Client: Which surface of the target does this binder cover? The target is a DUF2380 domain-containing protein from Alistipes, and the design is a 64-residue minibinder.

Target sequence: MKRLLLALAAACSLLTAAAQQTPTYVYGIDFSLARVSGANESDQQFAEAFRRINQLLITEADKYDFARALRQPQLSVDIDPMLQRLDACGYERLRDTKHTATDEEVRAAIASYELEEQEGTGIVLVALLLDKPSAKALYEMVIFDIATREVRCIERVEGHAGGFGLRNFWANTIREVLKTWRREHREPLLP

Starting binder: MTLDEQIEALREQADILYELAAEAHREGSEEAAERYERLNRQFTETEAVLVELSRRQARERAQQ

Co-folded model of the target and the binder:
Amino acid sequence: MKRLLLALAAACSLLTAAAQQTPTYVYGIDFSLARVSGANESDQQFAEAFRRINQLLITEADKYDFARALRQPQLSVDIDPMLQRLDACGYERLRDTKHTATDEEVRAAIASYELEEQEGTGIVLVALLLDKPSAKALYEMVIFDIATREVRCIERVEGHAGGFGLRNFWANTIREVLKTWRREHREPLLP
Amino acid sequence: MTLDEQIEALREQADILYELAAEAHREGSEEAAERYERLNRQFTETEAVLVELSRRQARERAQQ
């Protein structure tokens, strides 16, 4: 009797713990709403760089460490939906800096994502402005429910640019964003 | 060579190709434009392999 009850309690605890472990996915950097100010490179060069920056999240995950920054050691990085989205982006308004994407526009982008996962927590950085004269980029860190697309967190964060070549210069802003995020957010994301 | 060693070697190769391509692009001459195109293609090919191996490494580590 006692051993059977303890075994059932342990099994329930394991099932409860597994059910409370919400899978978490980082979908990369959404540049489709971005504006670029004061930079001379072509739209095609930026499109190539934006694609390559997302690939760095896979090839240099230790340098662009979302798991560490967000205190979520079990998160996965899946950039494929983002790469497809960016490959379809025409960047027609890339140089139009009269407008910076609003939270409503960012929420609409989140709702429009075509994702393979049906449940869990999604995370994305949405690029708003890449400003060459100040060497800074402005992003929104967005944390959302994958099934409902309900946004749990939408917060503006900056990062400083630096480095050799177009890709590296702007990729550094993401490294800096992650560093700042970890410093300013002392608690892990909840499942 | 182990998967970790292959990835490190490809990272080094990709870094070299990236820097050489970016330098050629900055020079801006007609000769440098041809060199840029060759180096950029080589980088793109190296990057594709590096992405694939990096995904494999991540999957293997998740199963440990």

Consultant: Its two helices cover a helical stretch of the target from Gln45 to Thr59, the loop after it, Asp80, and a patch from Phe164 to Asn168. All structures and outcomes here are computed predictions, judged at the interface, rather than measurements.

Client: The first step changes the binder's Tyr36 to Arg, Phe43 to Met and Glu47 to Leu. What happens?

Consultant: The modelled interface improves, and this becomes the running best. On helix 2, Leu47 keeps the glutamate's contact with target Gln55 and adds target Arg52, where Met43 rests as the phenylalanine did. Arg36 brushes target Gln45 instead of Glu48, and binder Asn40 gains a backbone hydrogen bond to Arg52. Leucine may suit the arginine's hydrocarbon stem, but no substitution can be credited alone.

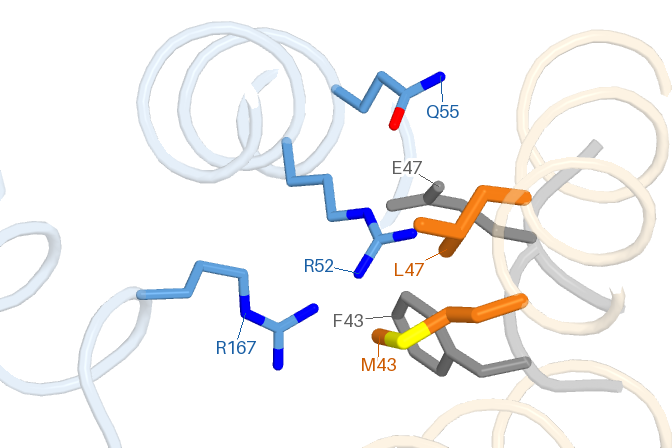
Glu47 to Leu and Phe43 to Met near target Arg52, Gln55 and Arg167, with old side chains gray, new ones orange and target residues blue. Throughout, dashed lines are the polar contacts of just the one model drawn; the text goes by what most predictions agree on, which may be fewer bonds.

Client: From there, what about Tyr18 to Asp, Asn40 to Ser and Leu50 to Ala?

Consultant: The modelled interface deteriorates sharply, so the running best stays. Tyr18, on helix 1, lies against the target's Phe164 to Asn168 patch and hydrogen-bonds to its backbone. Asn40 bonds to target Arg52, and Leu50 covers target Thr59. Shorter side chains may fall short of these partners, but the variant has no reliable placement to inspect.

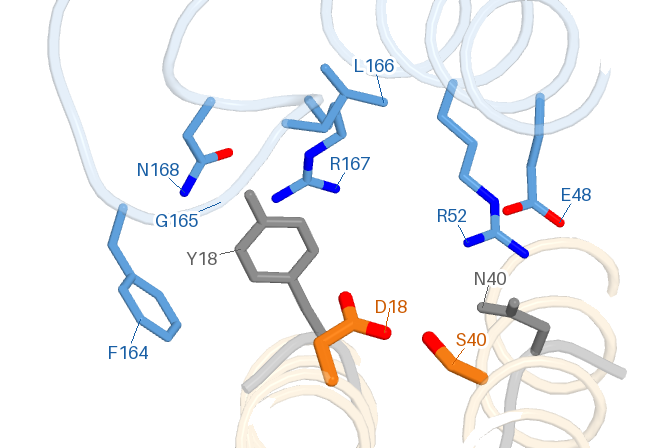
Tyr18 to Asp and Asn40 to Ser, overlaid on the earlier pose near target Arg52 and Phe164 to Asn168.

Client: And Arg11 to Tyr, Arg26 to Gln and Arg55 to Phe?

Consultant: This brings a large deterioration in the modelled interface, with no dependable arrangement. In the running best, Arg11 bonds to the backbone of target Thr59, Arg26 grazes target Phe164, and Arg55 forms a salt bridge with target Asp80. Neutral replacements may poorly suit the nearby acidic surface.

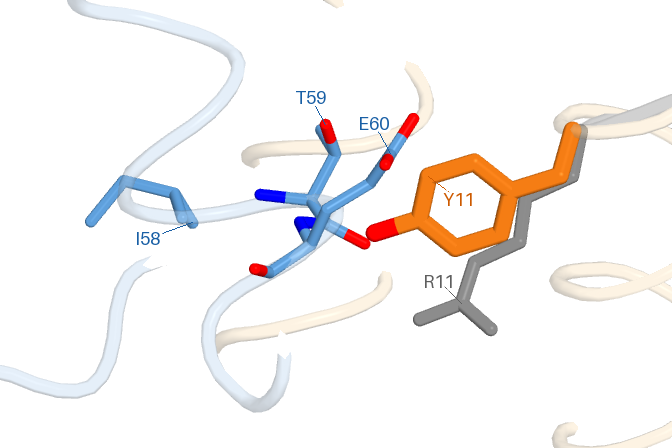
Arg11 to Tyr, overlaid on the earlier pose beside target Ile58, Thr59 and Glu60.

Client: What follows from Glu19 to Asp, Arg36 to Gln and Leu50 to Pro?

Consultant: The modelled interface deteriorates severely. Glu19 leans on target Phe164, Arg36 skims target Gln45, and Leu50 meets target Thr59; the new contacts are uncertain. Proline tends to break helices, making it a plausible but unproven cause.

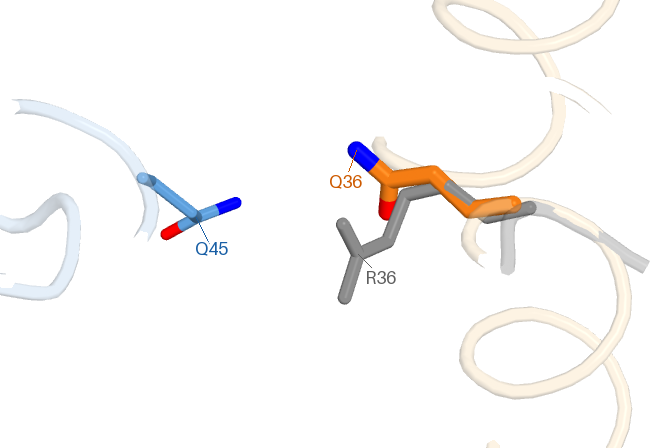
Arg36 to Gln, overlaid on the earlier pose by target Gln45.

Client: How about Glu19 to Gly, Ala22 to Ser and His25 to Lys?

Consultant: Together they make the modelled interface deteriorate greatly, leaving the binder's position unresolved. Glu19 and Ala22 sit against target Phe164, while His25 hydrogen-bonds to target Gln45. Glycine offers the ring no side chain and may also loosen helix 1.

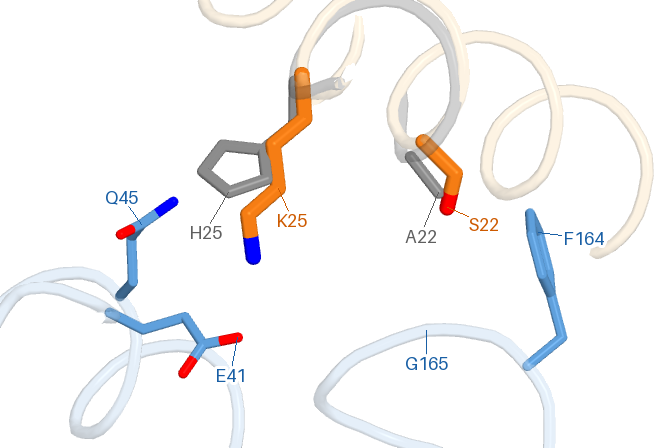
His25 to Lys and Ala22 to Ser, overlaid on the earlier pose near target Glu41, Gln45 and Phe164.

Client: Suppose the step is Glu19 to Lys, Arg26 to Ile and Arg36 to Lys.

Consultant: The modelled interface deteriorates markedly, and no trustworthy placement emerges. The two arginines have only glancing contacts, at target Phe164 and Gln45. Suspicion therefore falls on losing Glu19, which rests on Phe164, though the contacts don't settle it.

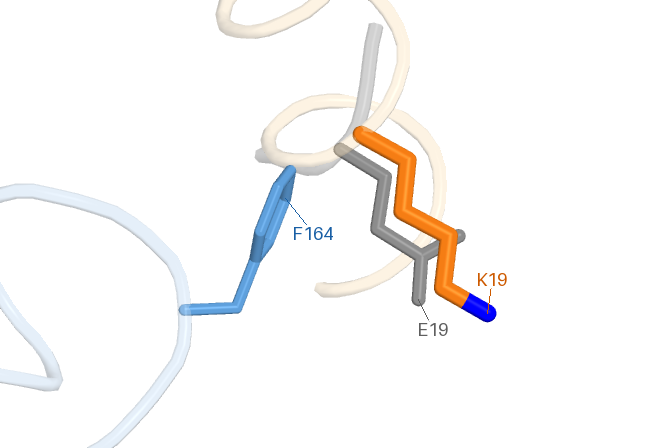
Glu19 to Lys, overlaid on the earlier pose beside target Phe164.

Client: What do Tyr18 to Leu, Asn40 to Tyr and Ser54 to Lys do?

Consultant: They cause a steep deterioration of the modelled interface. Leucine's side chain cannot reproduce Tyr18's hydrogen bonds to the target backbone. Larger residues might also crowd target Arg52 and Ile58, the partners of Asn40 and Ser54, but the new geometry is too uncertain to tell.

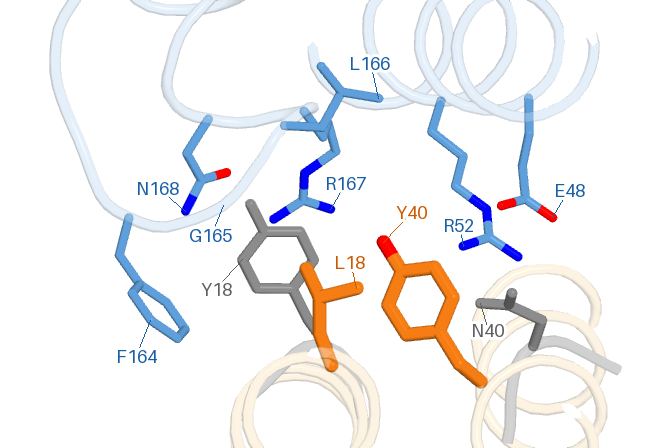
Tyr18 to Leu and Asn40 to Tyr, overlaid on the earlier pose near target Arg52 and Phe164 to Asn168.

Client: And Arg11 to Tyr with Asn40 to Val and Val51 to Thr?

Consultant: Here the modelled interface deteriorates badly, without a credible docking. The hydrogen bonds from Arg11 to target Thr59 and from Asn40 to target Arg52 are at stake, and valine has no polar group to offer. Threonine also adds polarity where Val51 nestles against target Gln55 and Ile58. Any of these could contribute.

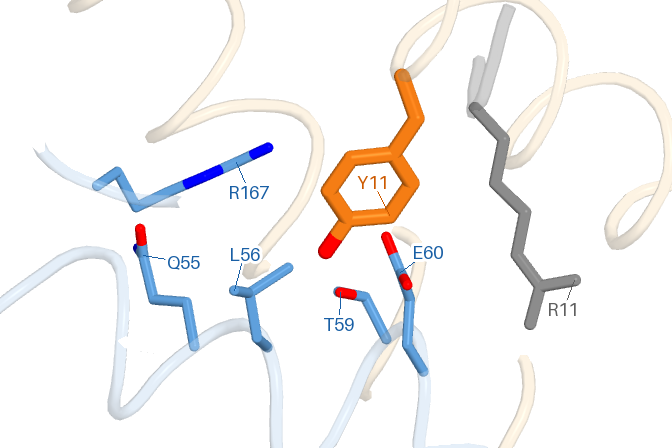
Arg11 to Tyr, overlaid on the earlier pose near target Gln55, Thr59, Glu60 and Arg167.

Client: What about Met43 to His, Val51 to Leu and Arg55 to Lys?

Consultant: The modelled interface deteriorates by a wide margin, and the new contacts cannot be read. Histidine may fit target Arg52 less well than flexible methionine. The other substitutions preserve chemistry but alter shape, which could matter where Val51 meets target Gln55 and Ile58, and where Arg55 pairs with target Asp80.

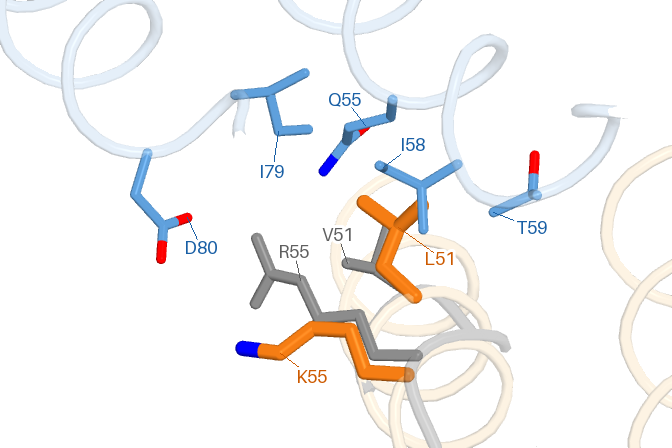
Val51 to Leu and Arg55 to Lys, overlaid on the earlier pose near target Gln55, Ile58 and Asp80.

Client: How do Arg11 to His, Asn40 to Trp and Thr44 to His fare?

Consultant: The modelled interface deteriorates heavily, with no settled binding mode. Asn40 and Thr44 both hydrogen-bond to target Arg52, and rings may be too bulky there. Histidine may also lack Arg11's reach to the backbone of target Thr59.

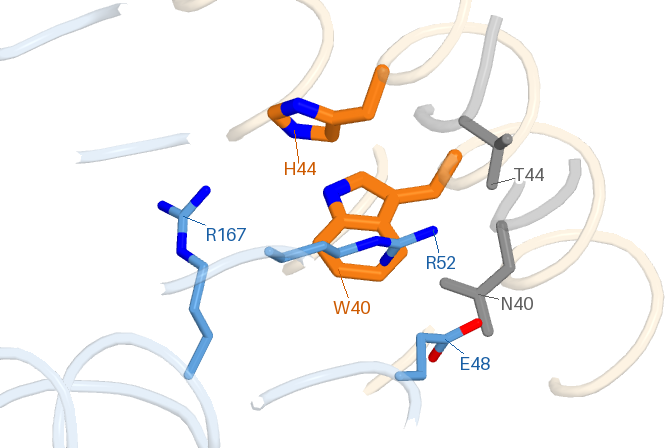
Asn40 to Trp and Thr44 to His, overlaid on the earlier pose near target Glu48, Arg52 and Arg167.

Client: What happens with Ala22 to Ser, His25 to Asn and Gln57 to Arg?

Consultant: The modelled interface improves, and all three join the running best. Ser22 keeps alanine's contact with target Phe164, Asn25 only grazes target Gln45 where histidine made a hydrogen bond, and position 57 has no lasting contact before or after. The contacts don't explain the gain. Still, Ser22 is evidently tolerated, despite its earlier showing alongside Gly19 and Lys25.

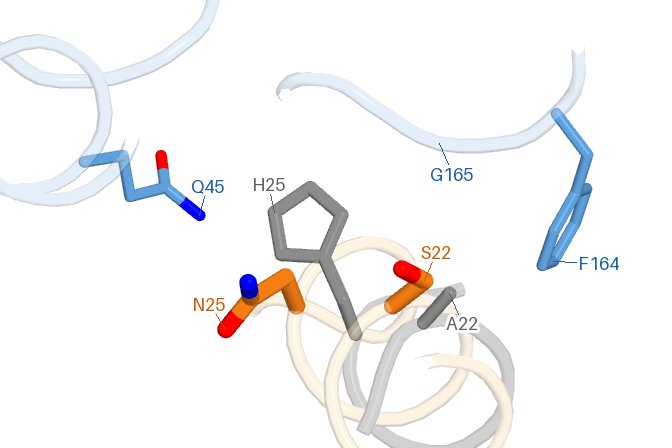
Ala22 to Ser and His25 to Asn near target Gln45, Phe164 and Gly165.

Client: On that design, what about Met43 to Ser and Thr44 to Trp?

Consultant: A large deterioration of the modelled interface follows, leaving the placement doubtful. Both positions serve target Arg52. Serine probably offers less packing than methionine, while tryptophan puts a large ring in place of a hydrogen-bonding hydroxyl.

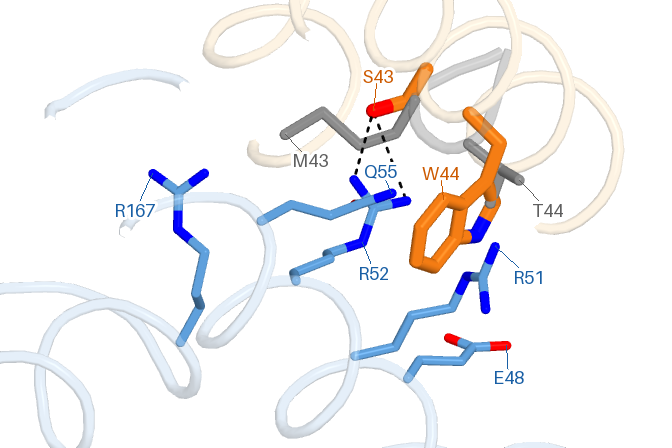
Thr44 to Trp and Met43 to Ser near target Glu48, Arg52, Gln55 and Arg167.

Client: And Tyr18 to Asp with Ala32 to Gly?

Consultant: With these the modelled interface improves, giving a new running best. Asp18 gives up tyrosine's contacts with target Phe164, stays against Gly165 and Arg167, and hydrogen-bonds to the backbone of Leu166, Arg167 and Asn168. Those residues begin a target helix, whose exposed amide groups plausibly welcome a carboxylate.

Elsewhere, binder Asp15 gains a salt bridge with target Arg167, while binder Arg11 touches target Glu60 and recovers its starting salt bridge with Asp62. Binder Ser22 and Leu47 lose their packing against target Phe164 and Gln55, respectively. Position 32 has no persistent contact either way, so Asp18 is the likelier contributor, though it is not isolated. Its earlier poor outcome may reflect the accompanying Ser40 and Ala50, or the different background.

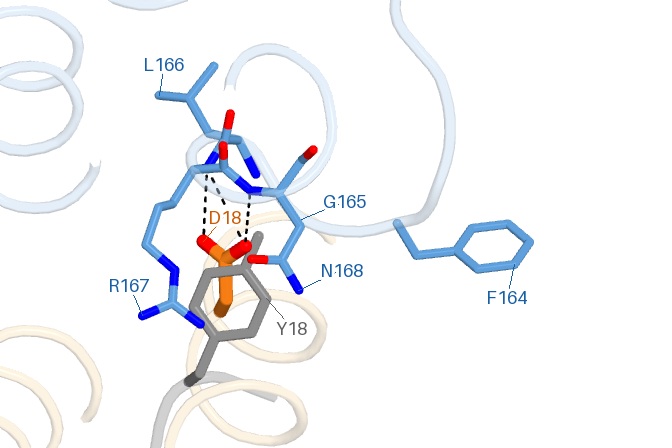
Tyr18 to Asp beside target Phe164 to Asn168.

Client: What comes of Asp18 to Leu and Asn25 to Ala?

Consultant: The modelled interface deteriorates drastically, with no convincing placement. In the running best, Asp18 bonds to the target backbone and Asn25 now bonds to target Gln45. Neither nonpolar side chain can do that, which probably explains the loss.

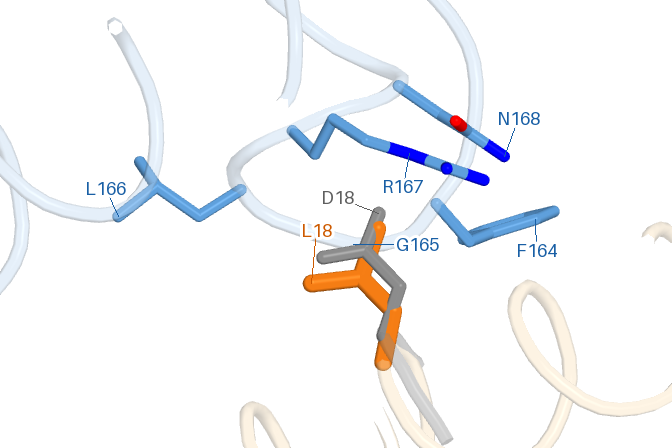
Asp18 to Leu, overlaid on the earlier pose beside target Phe164 to Asn168.

Client: And Asp15 to Asn with Thr44 to Ile?

Consultant: The modelled interface deteriorates strongly, and the binder sits differently. Asp15, although close to the like-charged target Glu60, pairs with target Arg167 and bonds to Asn168, while Thr44 bonds to target Arg52. Neither replacement holds a steady contact. Any relief from repulsion seems outweighed by the lost interactions.

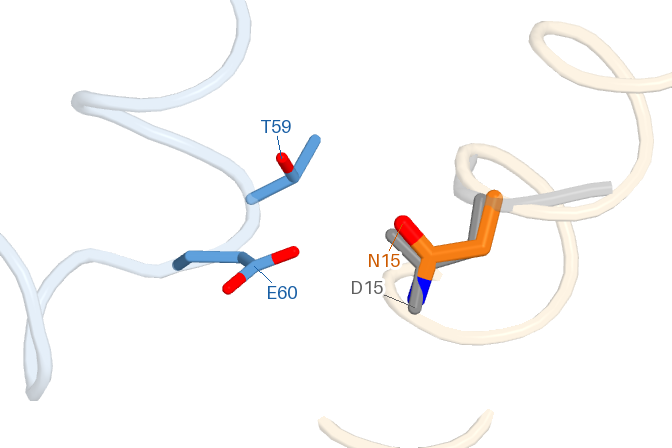
Asp15 to Asn near target Thr59 and Glu60, with the old binder overlaid on the new pose.

Client: Which design is best overall?

Consultant: The one carrying Asp18, Ser22, Asn25, Gly32, Arg36, Met43, Leu47 and Arg57. Its modelled interface improves greatly on the start and is predicted with confidence.

Its sequence: MTLDEQIEALREQADILDELASEANREGSEEGAERRERLNRQMTETLAVLVELSRRRARERAQQ

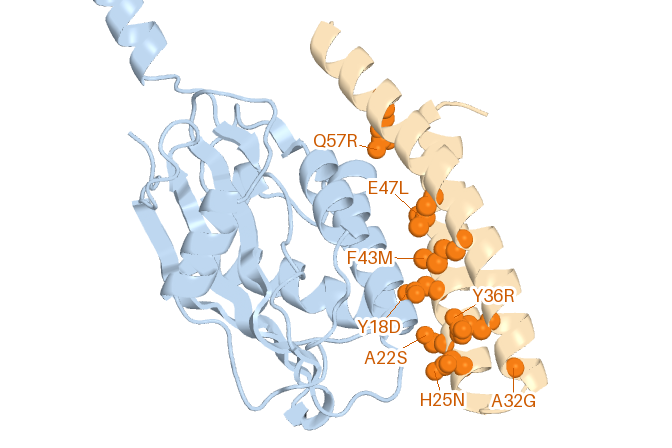
The whole final complex, with the target pale blue, the binder pale orange and side chains that differ from the start as orange spheres.

Client: So what does this target want from a binder?

Consultant: On binder helix 1, the predictions favor a hydrogen-bonding side chain at 18, aspartate in the best design, facing the target backbone from Leu166 to Asn168. Around it they favor acidic Asp15 for target Arg167, long, basic Arg11 for target Thr59 and Asp62, and Glu19 against target Phe164. Small polar Ser22 and Asn25 bond to target Leu166 and Gln45.

On helix 2, they favor surrounding target Arg52 with compact, polar Asn40 and Thr44 and nonpolar Met43 and Leu47. Binder Leu50, Val51 and small Ser54 cover target Gln55, Ile58 and Thr59, and binder Arg55 pairs with target Asp80.

The predictions disfavor designs with leucine at 18, bulky or nonpolar residues at 40 and 44, polar ones at 43, proline at 50, or replacements for Arg11, Asp15, Glu19 or Arg55. Because every step combines substitutions, each of these preferences remains an inference.